Mutating an antibody Fv against a bacterial GIY-YIG domain-containing protein

The target, a GIY-YIG domain-containing protein from bacteria: MEYYVYIIYNEVHDKYYIGQTYSLEKRITEHNLGLSKYTSKYIGGWKMIYSEKFQTREDAMKRERFLKKQKSKNFYRKLANQFMGN

The starting Fv, with heavy and light chains each numbered sequentially: VH: QVQLQESGPGLVKPSETLSLTCSISGVSMSGTLWSWIRQSPGKGLEWIGYILSSGSTSYNPSLKSRLTISVDTSKNQFSLKITSVTAADTAVYYCASKSYKGYGLRNYWGQGTPVTVSS VL: EIVLTQSPATLSVSPGGRASLSCRASQSIYSYLSWYQQKPGQAPRLVIYGASNRATDISPRFSGSRSGTDFNLTISRMQSGDFAVYFCQQDYGFHYTFGQGTKLEIK

All structures and binding outcomes described here are computed, not measured.

1. What happens when the starting Fv takes heavy T32R in CDR-H1 and light D91F in CDR-L3? Prediction: Binding is reduced. Heavy 32 only grazes target V12 as either residue, and light 91 keeps its hydrogen bond to target K47, which it makes through its backbone. The visible loss is elsewhere, as light Q27 no longer bonds to the backbone of target M84. The contacts do not show which mutation is responsible. The starting Fv remains the working design.

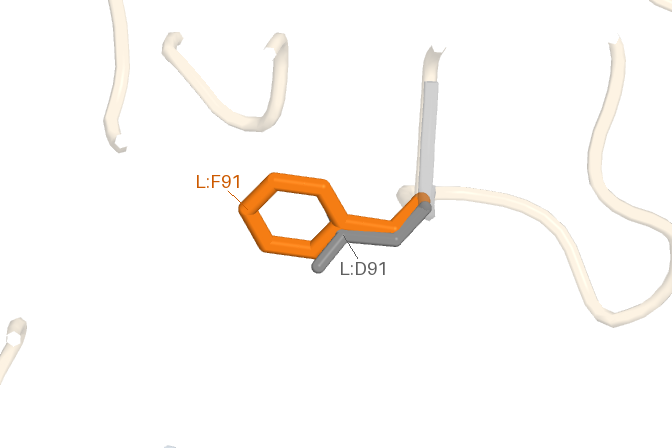
Light D91F, with the old side chain gray and the new one orange; target residues, blue in close-ups, are too distant to be drawn here. Dashes in these pictures mark polar contacts in a single prediction; the text follows the consensus of the predictions, so the two can differ.

2. How does heavy K98R in CDR-H3 fare with light Y32R/G93A/Y96K in CDR-L1 and CDR-L3? Prediction: Affinity falls sharply, and the Fv cannot be placed reliably on the target. In the working design, light Y32 hydrogen-bonds to the backbone of target W46 and M48, the light G93 backbone bonds to target K47, and light Y96 bonds to target E11. Heavy K98 makes little contact. Disturbing several light-chain contacts at once probably explains the loss.

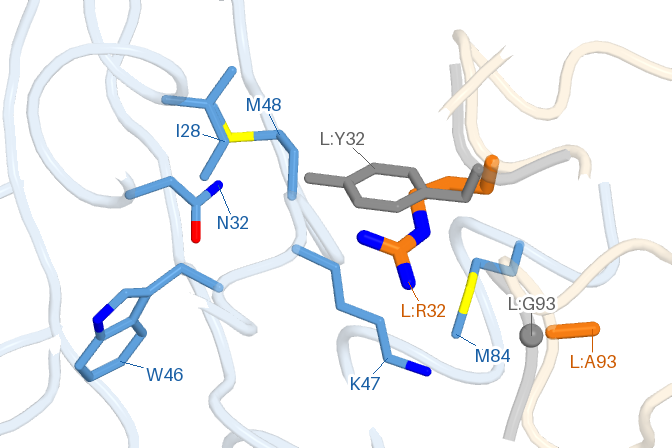
Light Y32R/G93A overlaid on the working design's pose, near target W46, K47, M48 and M84.

3. What does heavy Y103R, in CDR-H3, do alone? Prediction: Binding is essentially unchanged. Arginine lies against target N32 and L33 just as tyrosine does, presumably using the nonpolar stretch of its side chain. This patch seems to have no particular need for an aromatic ring. The working design keeps its tyrosine.

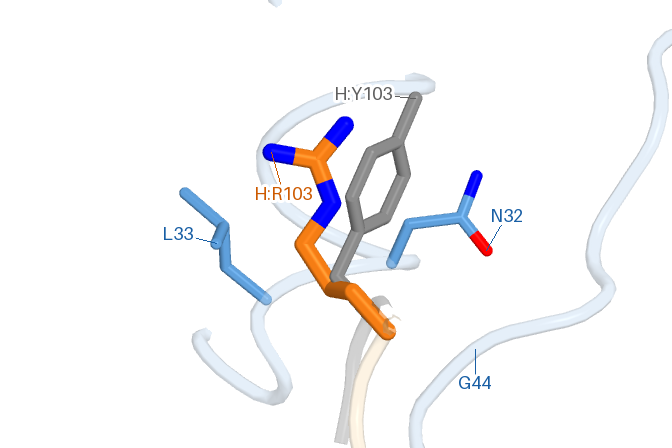
Heavy Y103R beside target N32, L33 and G44.

4. What follows from heavy Y50W in CDR-H2 together with light Y32W/D91K/Y92K? Prediction: Binding is greatly reduced, and no dependable pose emerges. The mutations remove the tyrosines that hydrogen-bond to target E11 (heavy Y50) and to the backbone of the target strand from W46 to M48 (light Y32 and Y92). They also put lysines near target K47, where like charges could repel. Any of these changes may contribute, and none is kept.

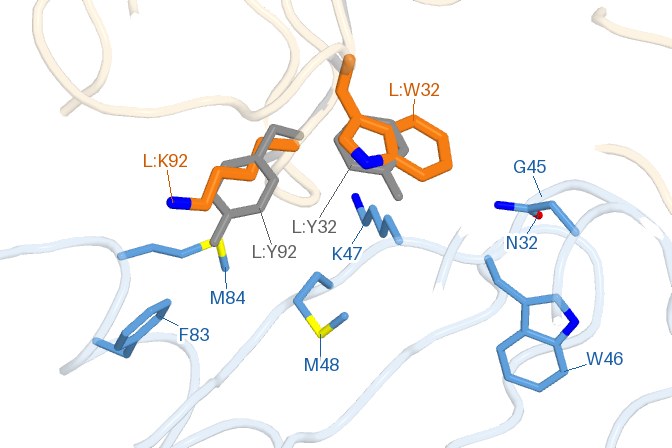
Light Y32W/Y92K superimposed on the working design's pose, with target W46, K47, M48, F83 and M84.

5. What if only CDR-L3 changes, through light D91Y/Y92M? Prediction: Affinity falls steeply, leaving the arrangement of the complex uncertain. Light Y92 normally bonds to target K47 and the M48 backbone while resting against target M48 and M84. Methionine is hydrophobic but has neither the flat ring nor the hydroxyl, so it may fit this site poorly. Trading the charge of light D91 for bulk could also matter. The working design stands.

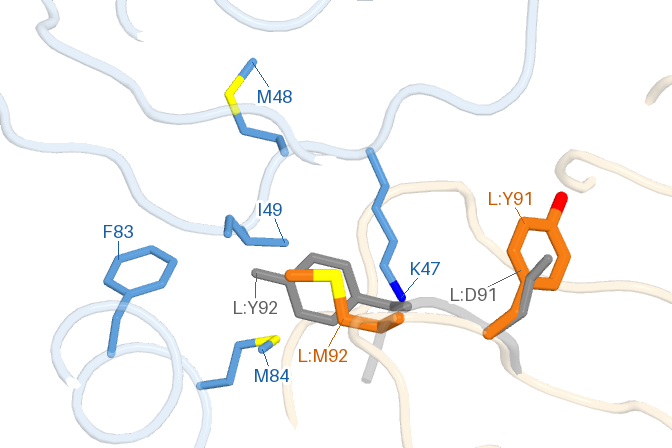
Light D91Y/Y92M placed on the working design's pose, near target K47, M48, I49, F83 and M84.

6. How does the Fv respond to heavy Y100N/Y103L, both in CDR-H3? Prediction: Binding is much reduced, with no trustworthy pose, and the pair is dropped. The ring of heavy Y100 ordinarily covers target V12, G44 and G45, while heavy Y103 meets target N32 and L33. Since heavy 103 accepts arginine in design 3, suspicion falls mainly on Y100N, although this pair cannot separate the two.

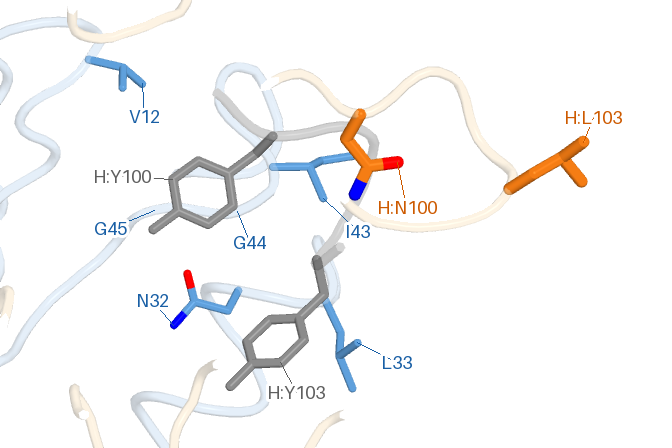
Heavy Y100N/Y103L overlaid on the working design's pose, with target V12, N32, L33, G44 and G45.

7. What is the effect of heavy Y100S by itself? Prediction: Affinity falls a long way, and again the Fv finds no reliable placement. This time the loss belongs to one position. Target G44 and G45 have no side chains, so they offer exposed backbone that a broad ring can lie across. Serine is probably too small to cover that surface and reach target V12. Heavy Y100 stays.

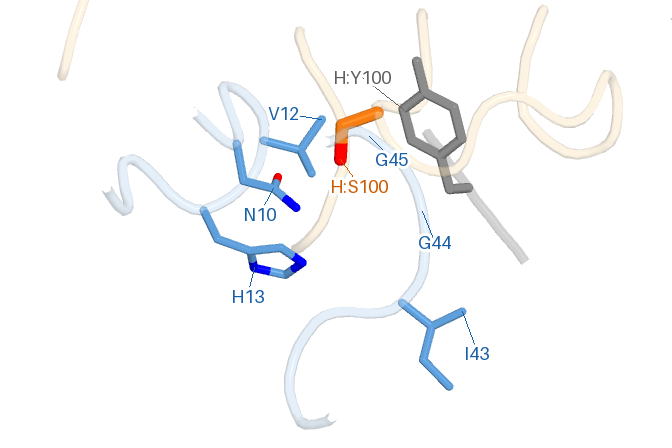
Heavy Y100S set on the working design's pose, near target V12, I43, G44 and G45.

8. What comes of heavy T32W/L33W/K98I/Y100H, spanning CDR-H1 and CDR-H3? Prediction: Binding is severely reduced, and the modelled complex is too uncertain to give new contacts. Heavy T32 and K98 are marginal to the original interface, but heavy L33 fits against target E11 and V12, where tryptophan may be too large. Histidine also puts a smaller, more polar ring at the sensitive heavy 100 position. Either could be costly, and the set is discarded.

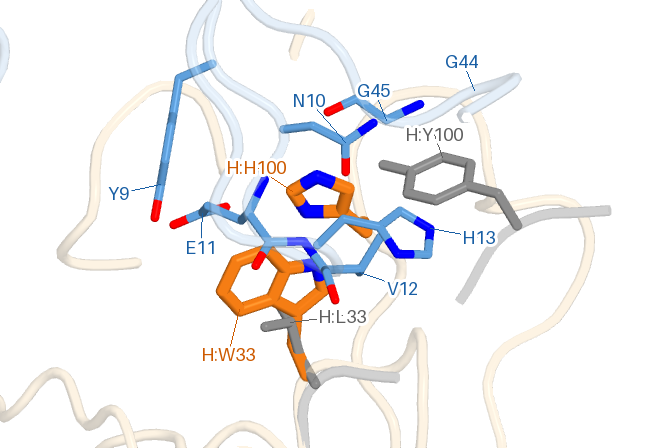
Heavy L33W/Y100H superimposed on the working design's pose, with target E11, V12, G44 and G45.

9. What does heavy L52R do in CDR-H2? Prediction: Affinity rises. Leucine offers only nonpolar contact with target V12. Arginine gives that up but reaches target D14, packing against it and forming a salt bridge, and it hydrogen-bonds to target Y9 and the backbone of target E11. A long, positively charged hydrogen-bond donor appears well matched to this acidic stretch. Heavy L52R enters the working design.

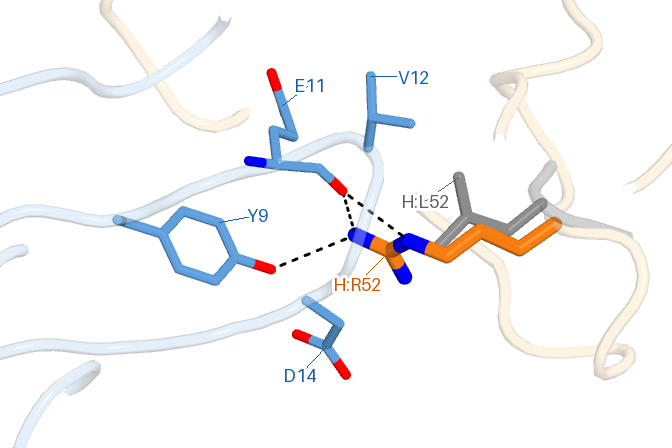
Heavy L52R among target Y9, E11, V12 and D14.

10. How does light Q27R, in CDR-L1, compare with the working design? Prediction: Affinity holds about level. Arginine preserves the hydrogen bond to the backbone of target M84 and adds some packing against that residue. The extra contact brings no clear benefit, perhaps because restraining a long, flexible side chain has its own cost. The mutation is not adopted here.

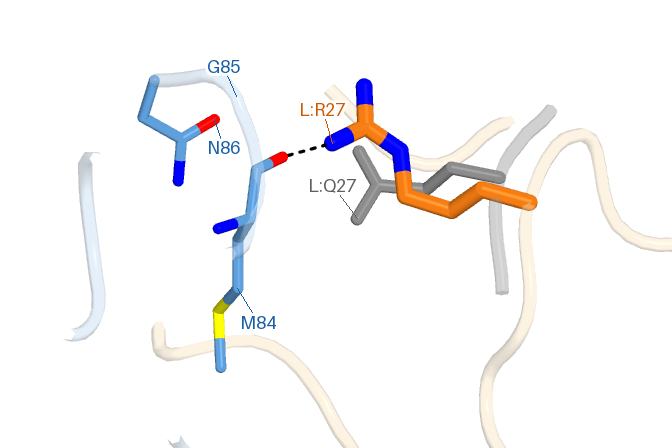
Light Q27R next to target M84, G85 and N86.

11. What results from heavy T32V/Y50K/Y103I, spread across the heavy CDRs, plus light Y32Q? Prediction: Binding is about the same. Heavy K50 replaces the tyrosine's hydrogen bond and packing at target E11 with a salt bridge, heavy I103 touches target I43 as well as L33, and heavy V32 stays peripheral. Light Q32 still meets target K47 but loses the bond to the target W46 backbone. Elsewhere, light Y30 gains contact with target E25, while heavy L33 loses target V12 and light F94 loses target N81. Gains and losses may cancel, and the working design is retained.

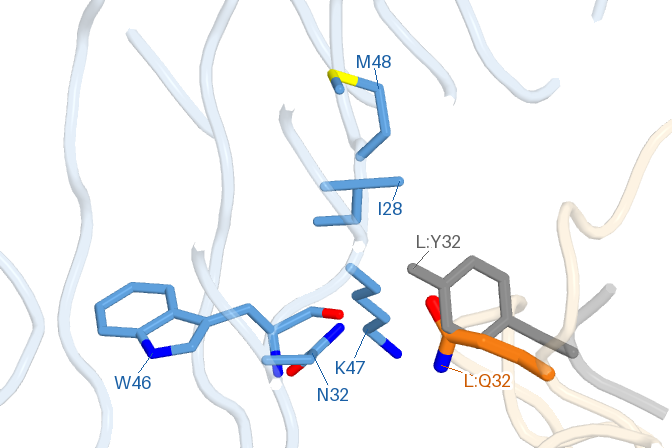
Light Y32Q with target I28, N32, W46, K47 and M48.

12. What happens with heavy Y100W and, in CDR-L3, light F94N/H95E/Y96N? Prediction: There is a large fall in affinity. Light F94 nestles against target Y9, R77, A80, N81 and M84, whereas asparagine merely skims that area. Light N96 loses the tyrosine's bond and packing at target E11, light E95 makes no lasting contact, and heavy W100 keeps target G44 and G45 but loses V12. The light G93 bond to target K47 also goes, and light D91 ends up near the like charge of target E11. Losing the light-chain rings plausibly outweighs small gains elsewhere. Nothing is carried forward.

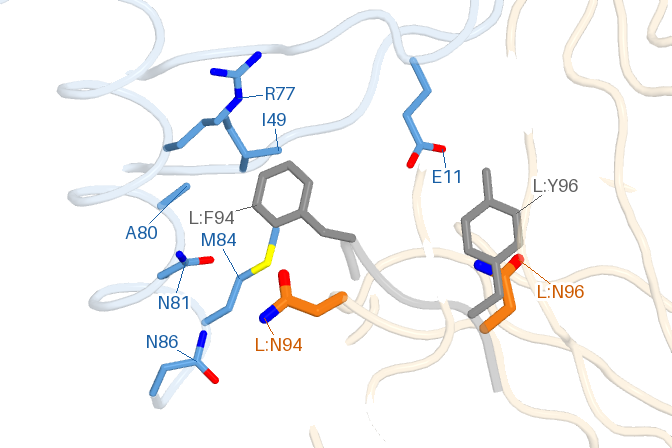
Light F94N/Y96N near target E11, R77, A80, N81 and M84.

13. How does heavy Y103G fare alongside light F94W? Prediction: Binding is improved. Tryptophan retains the packing against target Y9, R77, A80 and M84, reaches target I49, and hydrogen-bonds to target N81, which a phenylalanine side chain cannot do. Glycine at heavy 103 gives up packing against target L33 and only brushes the surface. The contacts suggest that the larger ring supplies the gain, though neither mutation is tested alone. Both join the working design.

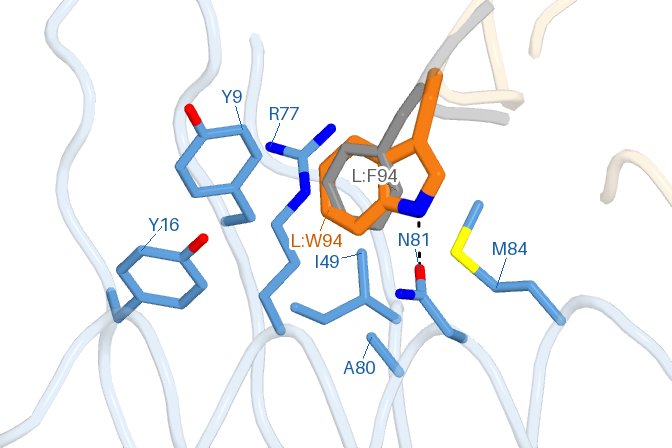
Light F94W among target Y9, I49, R77, A80, N81 and M84.

14. What do heavy L33V/Y100H and light Y32N/Y92F do together? Prediction: Binding is strongly reduced. The shorter heavy V33 hardly reaches target E11 and V12, and heavy H100 loses V12 too. Light N32 gives up the bond to the target W46 backbone. Light F92 rests against target F83 and M84 but lacks the tyrosine's bonds to target K47 and M48, and light Q27 loses its bond to target M84. The damage seems to be spread over both chains, and the working design stays as it is.

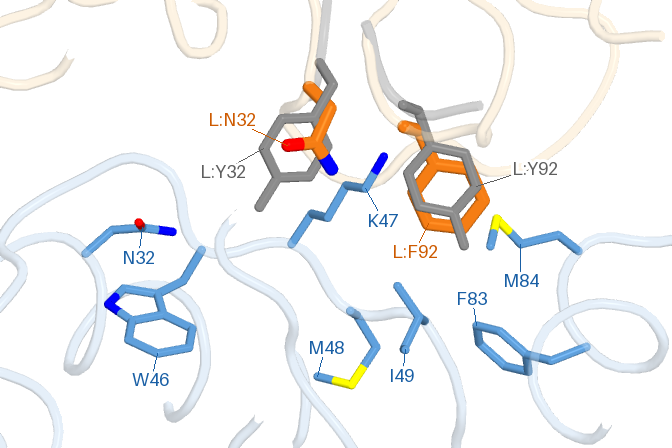
Light Y32N/Y92F beside target W46, K47, M48, F83 and M84.

15. What is the outcome of heavy G31N, in CDR-H1, with light Q27R/Y32D/H95N? Prediction: Affinity rises. Heavy N31 hydrogen-bonds to and packs against target H13, which glycine scarcely touches. Light R27 keeps the bond to the target M84 backbone, and light 95 has no stable contact before or after. Light D32 loses the tyrosine's bond and packing at target W46 and K47, although its charge may suit that lysine. Light Y30 picks up target E25, and light W94 trades target A80 for K47. No single mutation can be credited, and all four pass into the working design.

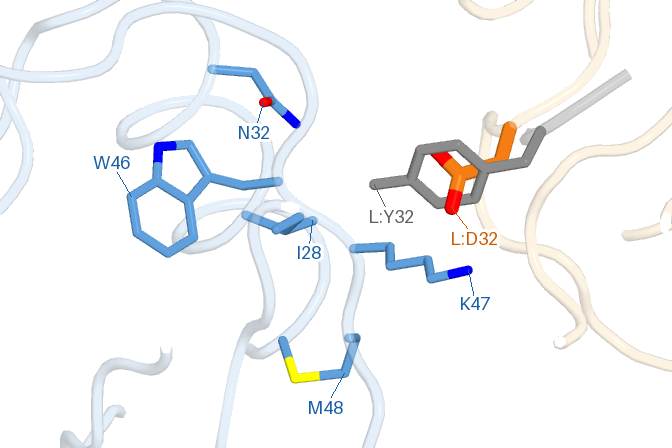
Light Y32D with target I28, N32, W46, K47 and M48.

16. What about exchanging aromatic rings through heavy Y50W/Y100F? Prediction: Binding shows no clear change. Heavy F100 covers target V12, G44 and G45 as tyrosine does, suggesting that the ring matters there more than the hydroxyl. Heavy W50 still leans on target E11, without the hydrogen bond. Light W94 gains contact with target N86, while light Y92 loses packing against target M48. The working design keeps both tyrosines.

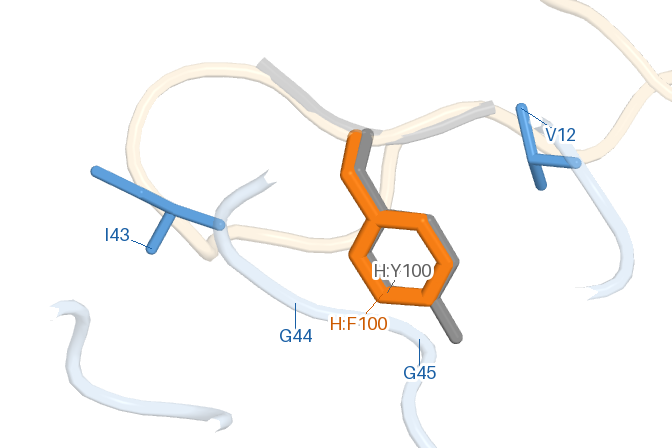
Heavy Y100F near target V12, I43, G44 and G45.

17. How does the Fv respond to heavy R52T with light G93E? Prediction: Affinity falls drastically, and no credible pose is found. Threonine is short and uncharged, so it cannot reproduce the arginine's salt bridge to target D14 and is unlikely to span target Y9 and E11. Glutamate adds a side chain where the light G93 backbone bonds to target K47, possibly crowding or reshaping the loop. Either could explain the loss, and neither is kept.

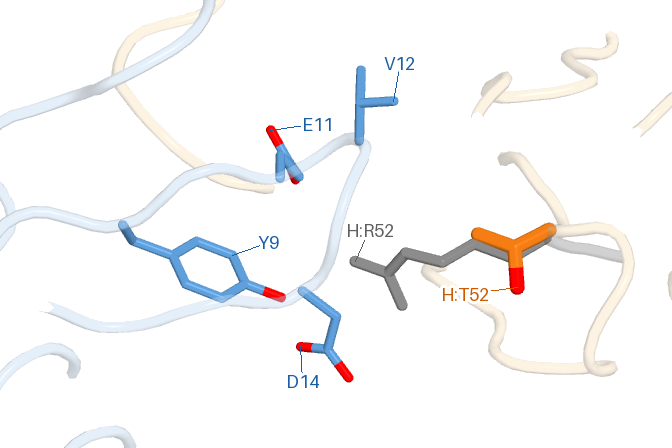
Heavy R52T overlaid on the working design's pose, with target Y9, E11, V12 and D14.

18. What does heavy N31S do alone? Prediction: Binding is practically unchanged. Serine loses the hydrogen bond and packing at target H13, making only glancing contact with target V12 and H13. The asparagine's interaction therefore seems to contribute little, which cautions against using it to explain design 15. Heavy N31 is retained.

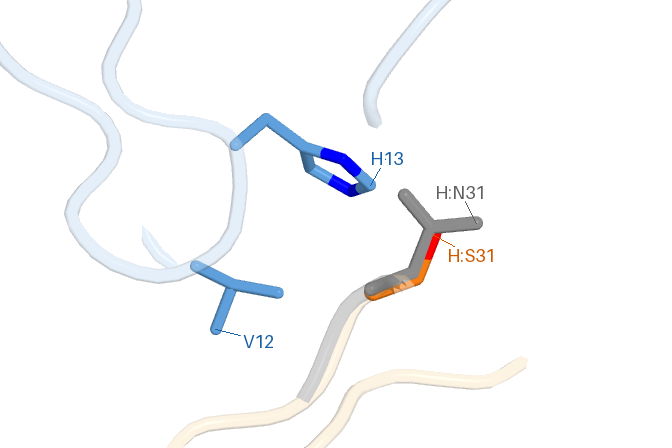
Heavy N31S beside target V12 and H13.

The best overall is design 15, which carries heavy G31N/L52R/Y103G and light Q27R/Y32D/F94W/H95N. Its predicted binding is greatly improved over the starting Fv, and its interface is modelled with confidence.

Its sequence: VH: QVQLQESGPGLVKPSETLSLTCSISGVSMSNTLWSWIRQSPGKGLEWIGYIRSSGSTSYNPSLKSRLTISVDTSKNQFSLKITSVTAADTAVYYCASKSYKGGGLRNYWGQGTPVTVSS VL: EIVLTQSPATLSVSPGGRASLSCRASRSIYSDLSWYQQKPGQAPRLVIYGASNRATDISPRFSGSRSGTDFNLTISRMQSGDFAVYFCQQDYGWNYTFGQGTKLEIK

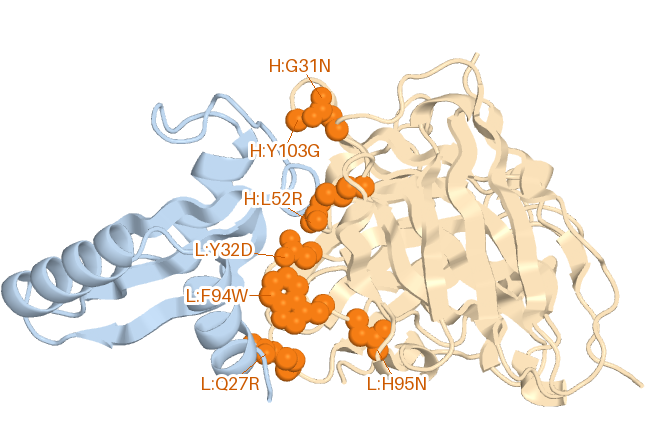
The whole final complex, with the target pale blue, the Fv pale orange and side chains that differ from the start as orange spheres.

On the heavy chain, the predictions favor arginine at 52, engaging target Y9, E11 and D14; this is the only gain traced to a single mutation. They also favor tyrosine or phenylalanine at heavy 100, lying over target V12, G44 and G45. Heavy L33, heavy Y50 and light Y96 surround target E11, with lysine or tryptophan tolerated at heavy 50 in the combinations tried.

On the light chain, they favor a CDR-L3 that keeps D91, Y92 and G93, whose backbones bond to target K47, with the tyrosine also engaging target M48 and M84. Light 94 appears to want a large aromatic residue between target Y9 and the helix bearing target R77 and N81, where tryptophan can both pack and donate a hydrogen bond. Light Y30 and the framework residue light R66 meet target E25, the latter through a salt bridge, but neither is tested by mutation.

Heavy 31 and 103 and light 27 and 32 appear to leave room for variation. The clearest thing to avoid is a small polar residue at heavy 100. The predictions also argue against removing the arginine at heavy 52, replacing heavy L33 or light D91, Y92 or G93, and stripping the rings from light 94 and 96, although those warnings rest on designs with several mutations at once.